# Mutating a nanobody against a DUF2004 domain protein

The target, a DUF2004 domain-containing protein from Alphaproteobacteria: MSIDERERDAREKIKALYGTPEGEFGPTLFVSHHKEELETDYWTDTYSTDAPTAEQILDSLVLVDTWSSEDDDNVDTYDFSLPNEATNYLLSARFEDGEVVEVSMES

The starting binder, a nanobody (VHH): QVQLQESGGGLVQPGGSLRLSCAASGFLVSDYDLRWYRQAPGEEREFVAFILGPDDFTNYADSVKGRFTISRDNGKNTLYLQMNSLKPEDTAVYFCVAKLRGRPESWGQGTQVTVSS

The predicted pose of the binder on its target:
Amino acid sequence: MSIDERERDAREKIKALYGTPEGEFGPTLFVSHHKEELETDYWTDTYSTDAPTAEQILDSLVLVDTWSSEDDDNVDTYDFSLPNEATNYLLSARFEDGEVVEVSMES
Amino acid sequence: QVQLQESGGGLVQPGGSLRLSCAASGFLVSDYDLRWYRQAPGEEREFVAFILGPDDFTNYADSVKGRFTISRDNGKNTLYLQMNSLKPEDTAVYFCVAKLRGRPESWGQGTQVTVSS
């Protein structure tokens, strides 16, 4: 599976997990945390609204790093964050056997 | 060499309290994201709580919210889990986990907590 395919799959999984029990401490918390903590100017400057939807926020995620959870050449972890370096927090998606098995909120 | 060692588990009656400790060596707890997980016999591992980043952003699984408190003491290089109002369903092996961005996570060996009348 190519890096571009994995990035696409990770973005799809992040969105699919939002609002589910499995996504409670990953995508769901990431969205609610930042809606509460970031100033209105960030939202209006970046999204042209002071109240973006979760879908708008998750669609806007930027891939900021890729790395190996096994400390080898197999890149299996994709880190996403908000545009314009708004936060130190990440959504980290980890692959096993070609499938996303975990999405976590990290710093 | 990154190492984590849990302690403080034991047998306690329902409604009781325990304080788990996770002593870290080979790294500074202030530099890492820290988490507690638990696993009951025959069940999948379950998230309990985290403390993230330099802002000490904490969050908890709904099943423990209001009863458990995660904290860290940077001077002692130790992560804690204060567990109050314990219930039989809290019975599990508890693991601490340390994670630095871009690096594999490190797990402790676990400490048994048993809540039994």
């Amino acid at each position: 599976m190519s890096i571009d395919e994995r990035e696409r799959d990770a973005r799809e999984k992040i969105k699919a997990l939002y609002g589910t029990p499995e996504g409670e401490f990953g995508p769901t918390l990431f969205v609610s945390h930042h809606k509460e903590e970031l100033e209105t100017d960030y939202w209006t400057d970046t999204y042209s609204t002071d109240a973006p939807t979760a879908e708008q926020i998750l669609d806007s995620l930027v891939l900021v790093d890729t790395w190996s959870s096994e400390d080898d050449d197999n890149v299996d972890t994709y880190d996403f964050s908000l545009p314009n370096e708004a936060t130190n927090y990440l959504l980290s998606a980890r692959f096993e056997d070609g499938e996303v098995v975990e999405v976590s909120m990290e710093s | 060499q990154v190492q984590l060692q849990e302690s403080g588990g034991g047998l306690v009656q329902p409604g009781g309290s325990l304080r788990l400790s996770c002593a870290a060596s080979g790294f500074l707890v202030s530099d890492y994201d820290l988490r507690w997980y638990r696993q009951a016999p025959g069940e999948e591992r379950e998230f309990v709580a985290f403390i993230l980043g330099p802002d000490d952003f904490t969050n908890y699984a709904d099943s423990v919210k209001g009863r458990f408190t995660i904290s860290r003491d940077n001077g002692k290089n130790t992560l804690y889990l204060q567990m109050n109002s314990l219930k039989p369903e809290d019975t599990a092996v508890y693991f601490c986990v340390a994670k630095l961005r871009g690096r594999p996570e490190s797990w402790g060996q676990g400490t048994q907590v048993t809540v039994s009348s």

The binder sits on a site that includes the target's helix residues L29 and H33, strand residues W67, L90, M105 and E106, and loop residues F25, Y89 and S107, the last in the chain. Residues are numbered sequentially along each chain, not by an antibody scheme. All structures and binding outcomes here come from computer models, and none is measured. Each mutant is made from the running best and compared with it.

1. Is the binder predicted to be weaker or stronger with F57M and L100R? Stronger. In CDR2, M57 lies against the same target residues as the phenylalanine it replaces: L29, H33, Y89 and M105. The binder's F50 also gains contact with the target's F25, while position 100 in CDR3 makes no lasting contact before or after. Flexible methionine may let its neighbours settle, but neither mutation is tested alone. Both enter the running best.

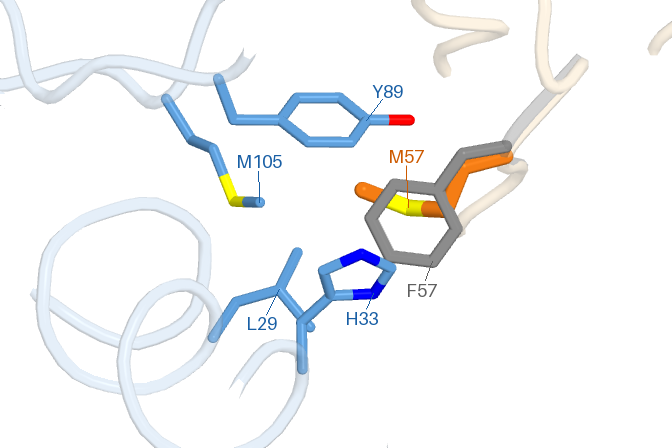
F57M beside the target's L29, H33, Y89 and M105, with the old side chain in gray, the new one in orange and target residues in blue. Each close-up shows one of several predicted models, with close polar atoms joined by dashes; only those that persist from model to model count as bonds in the text.

2. Is modelled binding gained or reduced with M57F and R103T? Neither; it is about the same. The restored phenylalanine covers the same patch, and CDR3 position 103 only grazes the target's W67 as either residue. The binder's R101 gains a hydrogen bond to the backbone of target S107, while its F50 loses F25. These shifts may offset each other, and the running best stands.

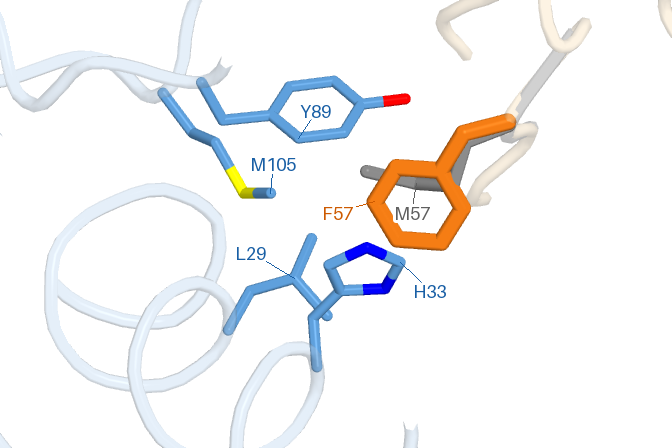
M57F with the target's L29, H33, Y89 and M105.

3. Are D55E and R103T together predicted to raise affinity? Yes, it improves. In CDR2, D55 hardly reaches the target's Y89, whereas E55, one carbon longer, rests against that ring and hydrogen-bonds to both Y89 and H33. T103 again only brushes W67. The added reach is the likelier explanation, though it is not isolated. Both mutations are carried forward.

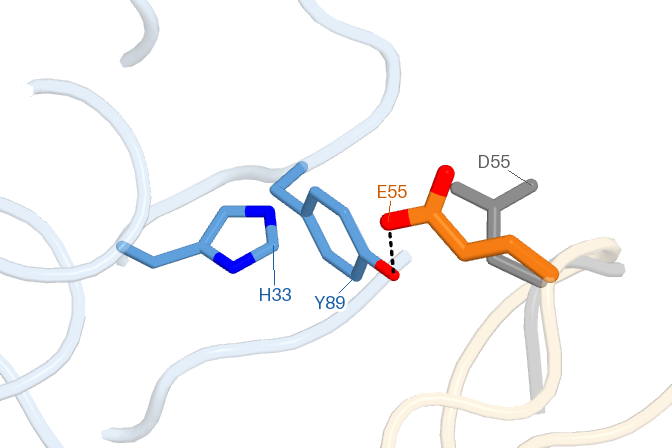
D55E with the target's H33 and Y89.

4. With R35G and G102A, would the binder be expected to hold the target more firmly? No, much less firmly. In CDR1, R35 hydrogen-bonds to the backbone of target M105, which glycine has no side chain to reach. In CDR3, A102 makes fuller contact with the target's W67 than glycine does, but the binder's E105 now sits near the target's E102, pairing like charges. Losing the arginine plausibly outweighs the new packing. Neither mutation is kept.

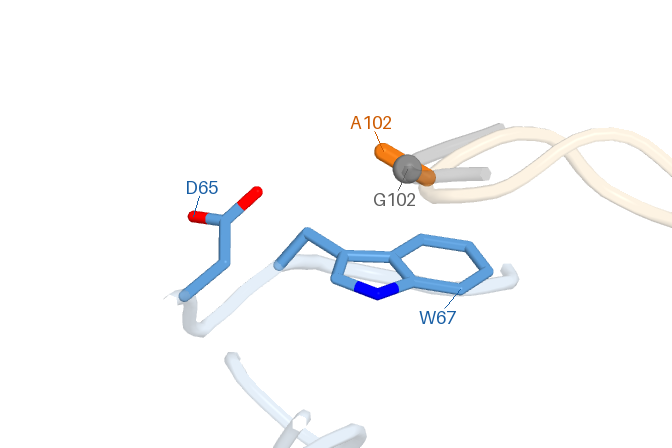
G102A with the target's D65 and W67.

5. Do F50Y and N59G, both in CDR2, make predicted binding weaker or stronger? Much weaker. Y50 still lies against the target's F25 and L29, but G59 gives up the asparagine's contact with F25, and the binder's R101 loses its hydrogen bond to the backbone of target N88. A hydroxyl may suit this nonpolar patch poorly, or glycine may leave a gap and loosen the backbone. The pair is dropped.

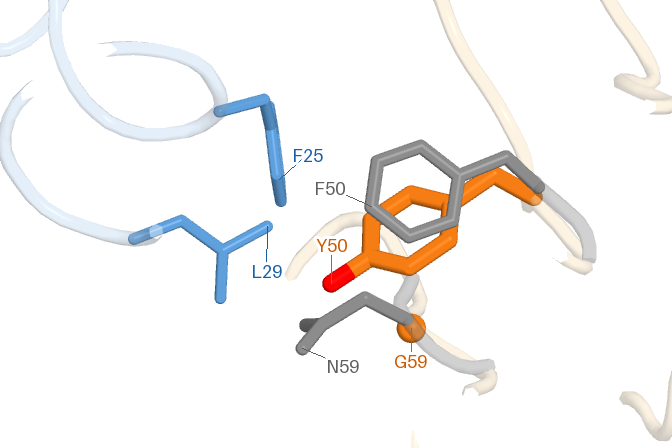
F50Y and N59G with the target's F25 and L29.

6. Is computed binding gained or reduced with D33N and G102V? Greatly reduced. In the running best, D33 of CDR1 nestles against the target's S107 and hydrogen-bonds to its side chain and backbone, while G102 skims W67 and D79. The mutant cannot be placed reliably on the target, so there are no new contacts to explain the loss. It is set aside.

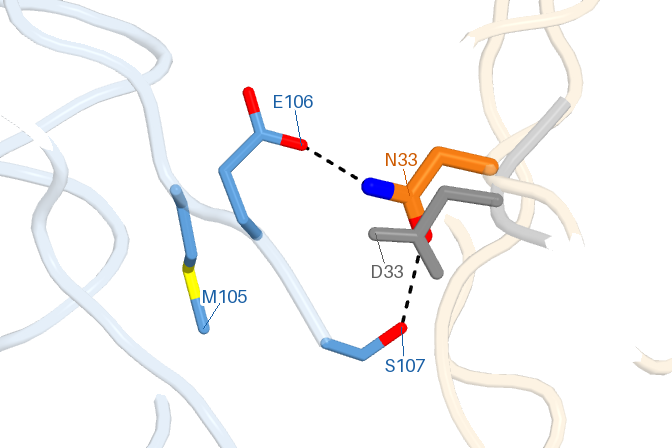
D33N with the target's M105, E106 and S107.

7. Do D33E and R35N amount to a predicted gain in affinity? No, they reduce it sharply. Again the model finds no trustworthy binding arrangement. The original residues both bond to the target's final stretch, D33 to S107 and R35 to M105. Lengthening the acid while shortening and neutralizing the arginine may spoil that fit. The running best is unchanged.

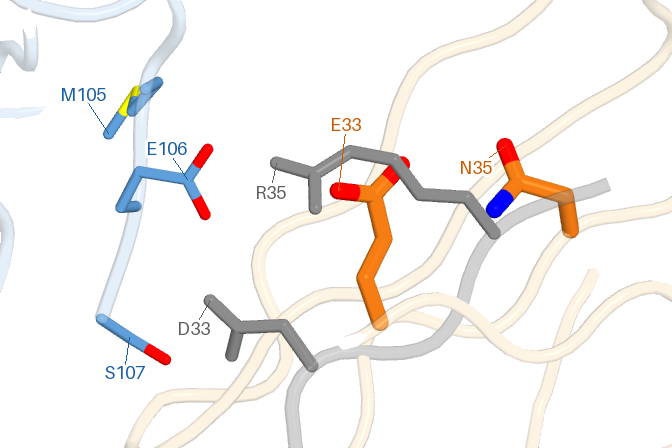
D33E and R35N with the target's M105, E106 and S107.

8. Would the modelled grip be firmer with E55I and K99Q? No, far looser. Isoleucine cannot make the hydrogen bonds that E55 forms with the target's H33 and Y89. In CDR3, K99 lies along the target's W67 and forms a salt bridge with E106, whereas neutral Q99 scarcely meets either. The binder's P104 picks up target D71, apparently poor compensation for these polar contacts. Both mutations are discarded.

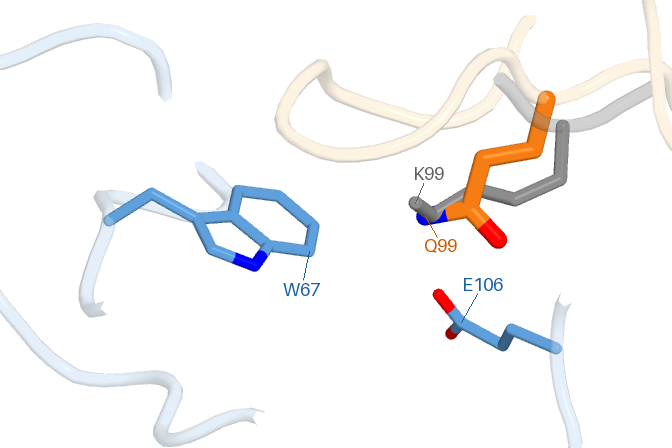
K99Q with the target's W67 and E106.

9. Weaker or stronger, by prediction: the binder with K99R and G102H? Stronger. R99 gives up lysine's packing, but its broad, positively charged tip bridges the target's E102 as well as E106. H102 fills space that glycine leaves empty, packing against the target's W67 and D65 and hydrogen-bonding to D65. The binder's R35 also gains a salt bridge with E106, and its P104 reaches E70. A better match to these acidic strands seems to outweigh some lost packing at binder positions 55 and 57, and the new closeness of D33 to E106. Both mutations join the running best.

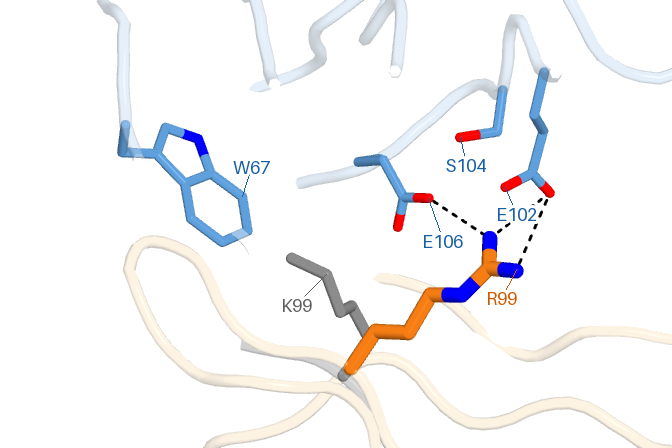
K99R with the target's W67, E102, S104 and E106.

10. Is predicted binding gained or reduced with R35S and E105Q? Reduced. Short, neutral S35 keeps neither the arginine's hydrogen bond to target M105 nor its salt bridge with E106. The binder's E105, in CDR3, loses only a glancing contact with target S69 on becoming glutamine. Position 35 is therefore the likelier cause, and the pair is not kept.

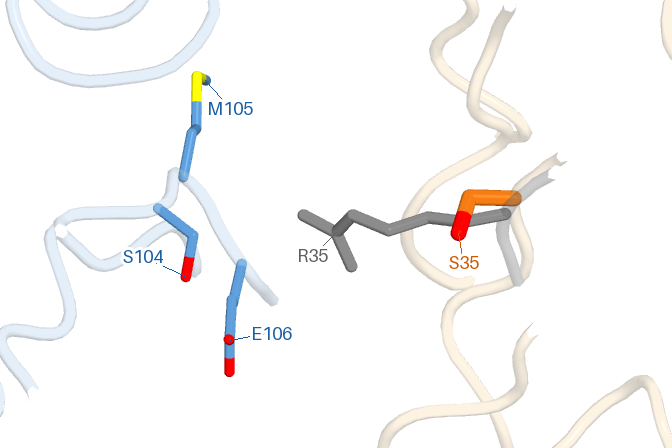
R35S with the target's S104, M105 and E106.

11. Is F50L a gain-of-affinity mutation in the model? Yes, affinity improves. F50 presses against the target's L29, while the smaller leucine only brushes F25 and L29, and the binder's M57 loses contact with Y89. The contacts do not explain the gain, although relief of crowding is possible. F50L, tested alone, is carried forward.

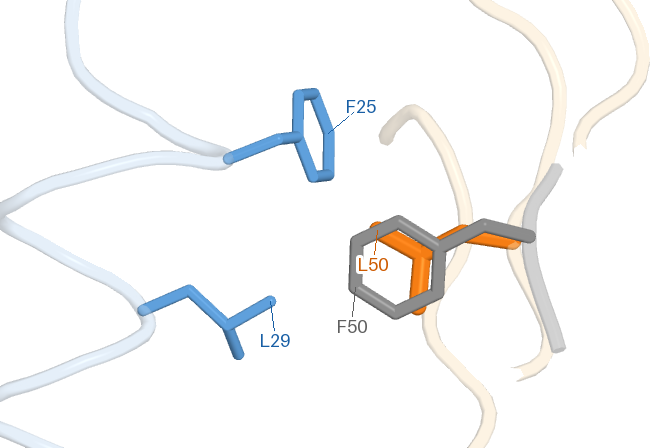
F50L with the target's F25 and L29.

12. Would a binder with R35Y be expected to hold on more firmly? No, much less firmly. Tyrosine keeps the hydrogen bond to the backbone of target M105 but cannot form a salt bridge with E106. The binder's R99 loses its own bridge to E106, and P104 leaves the target's S69 and E70. A new hydrogen bond from binder Y37 to target E102 and extra packing by M57 do not make up the difference, suggesting that the charge at 35 matters. R35 stays.

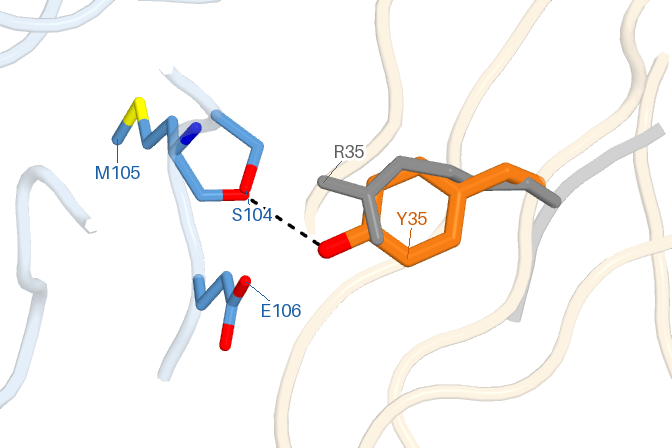
R35Y with the target's S104, M105 and E106.

13. Is the binder computed to be weaker or stronger with R35L? Much weaker. Nonpolar leucine makes no lasting contact where arginine bonds to the target's M105 and E106. The binder's R99 again loses E106, so R35 may help organize the charged residues around it. The arginine is retained.

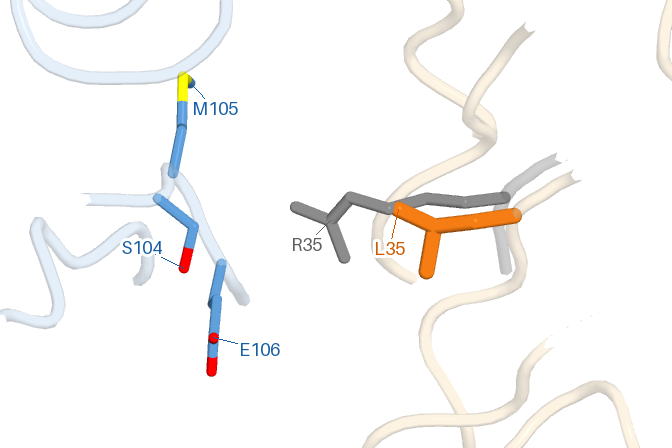
R35L with the target's S104, M105 and E106.

14. Is modelled binding gained or reduced with D33N and R101G? Greatly reduced. N33 removes the like-charge pairing with target E106 and hydrogen-bonds to E106 and S107, but loses the bond to the S107 backbone. In CDR3, R101 bonds to the backbones of target N88 and S107 and lies on L90, whereas glycine merely grazes W67. The binder's P104 also leaves S69 and E70, and its E105 approaches target E102. Lost backbone anchoring probably outweighs the charge relief. Neither mutation is adopted.

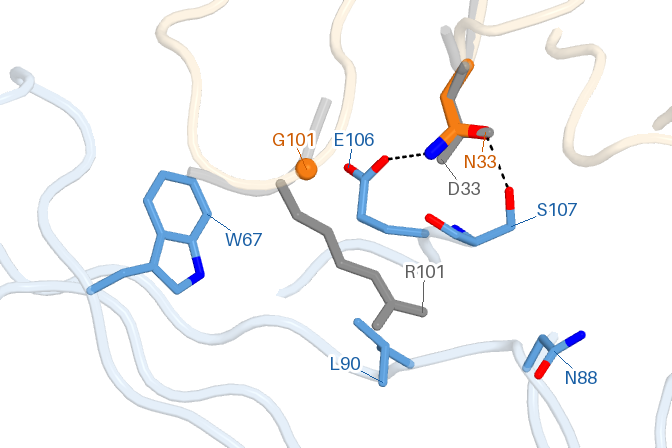
D33N and R101G with the target's W67, N88, L90, E106 and S107.

15. Are D33T and L52F predicted to improve affinity? No, it falls steeply. T33 hydrogen-bonds to target E106 but lets go of S107. In CDR2, F52 adds the target's L29 and E106 to leucine's contacts with Y89 and M105. Yet the binder's R35 and R101 lose their hydrogen bonds to the target backbone, and its E55 nears the like-charged target E37. Broader packing seems a poor trade for those bonds. The running best stands.

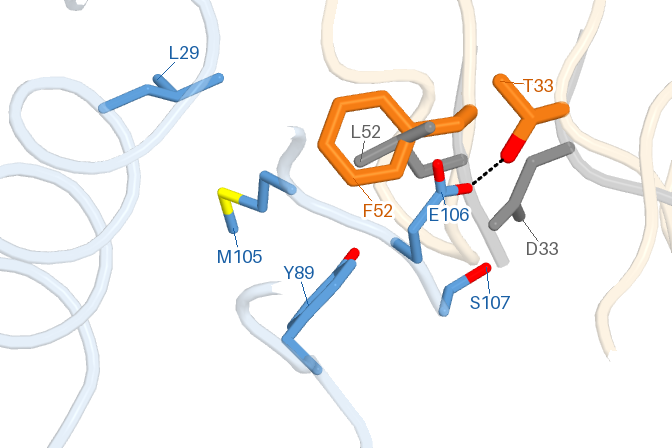
L52F and D33T with the target's L29, Y89, M105, E106 and S107.

16. With N59L and H102V, would the predicted hold be firmer? No, far looser. L59 meets the target's F25 and L29 as asparagine does. V102 touches the target's W67 and S69 but cannot hydrogen-bond to D65. The binder shifts on the target, gaining some CDR2 contacts while its D33 loses the hydrogen bonds to S107. Histidine may help fix the orientation, though either mutation could cause the shift. Both are dropped.

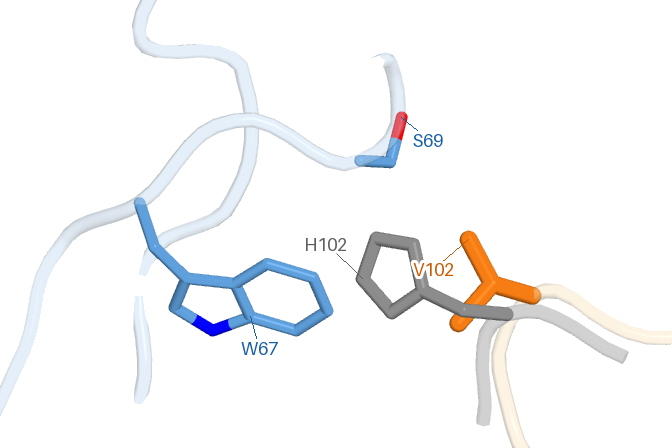
H102V with the target's W67 and S69, the old binder laid onto the new pose.

17. Weaker or stronger in the model: the binder with G53Q? Weaker. This CDR2 position hydrogen-bonds to the target's S107 through its own backbone as either residue, so the contacts do not account for the loss. Glycine may allow a loop shape that glutamine strains. G53 stays.

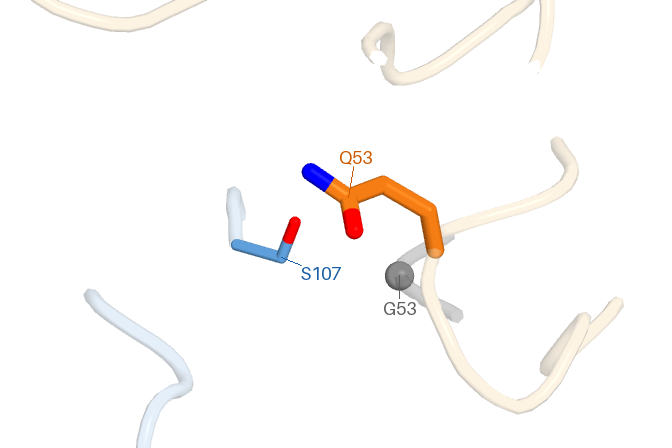
G53Q with the target's S107.

The best design overall is mutant 11, which carries F50L, D55E, F57M, K99R, L100R, G102H and R103T. It is predicted to bind far better than the start, and its interface is modelled with confidence.

Its sequence: QVQLQESGGGLVQPGGSLRLSCAASGFLVSDYDLRWYRQAPGEEREFVALILGPEDMTNYADSVKGRFTISRDNGKNTLYLQMNSLKPEDTAVYFCVARRRHTPESWGQGTQVTVSS

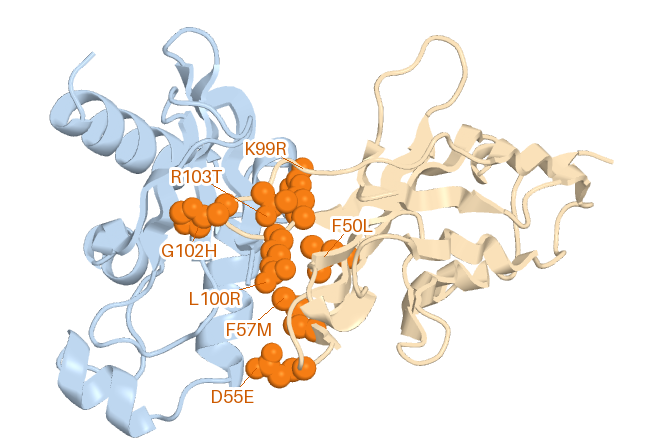
The final complex, with the target in pale blue, the binder in pale orange and side chains that differ from the start as orange spheres.

The predictions favor a binder that meets the target's acidic strands with positive charge and bonds to its exposed backbone. The clearest case is arginine at binder position 35, facing M105 and E106, since every mutant that replaces it fares worse. Evidence from paired mutations also supports R99 against the target's E102 and E106, H102 against D65 and W67, and R101 along N88, L90 and S107. The binder's D33 and G53 hold the chain end at S107, and the models favor keeping both, despite the acid lying near E106.

On the target's F25, L29, Y89 and M105, the favored design uses moderately sized nonpolar side chains, L50, L52 and M57, flanked by F47 and N59, with E55 long enough to hydrogen-bond to Y89. Leucine outperforms phenylalanine at 50, while the preference at 57 is uncertain, and positions 100 and 103 contribute little direct contact. The predictions argue against neutralizing the binder's positive charges at 35, 99 and 101, and against gaining extra packing at the expense of the hydrogen bonds to the target's M105 and S107.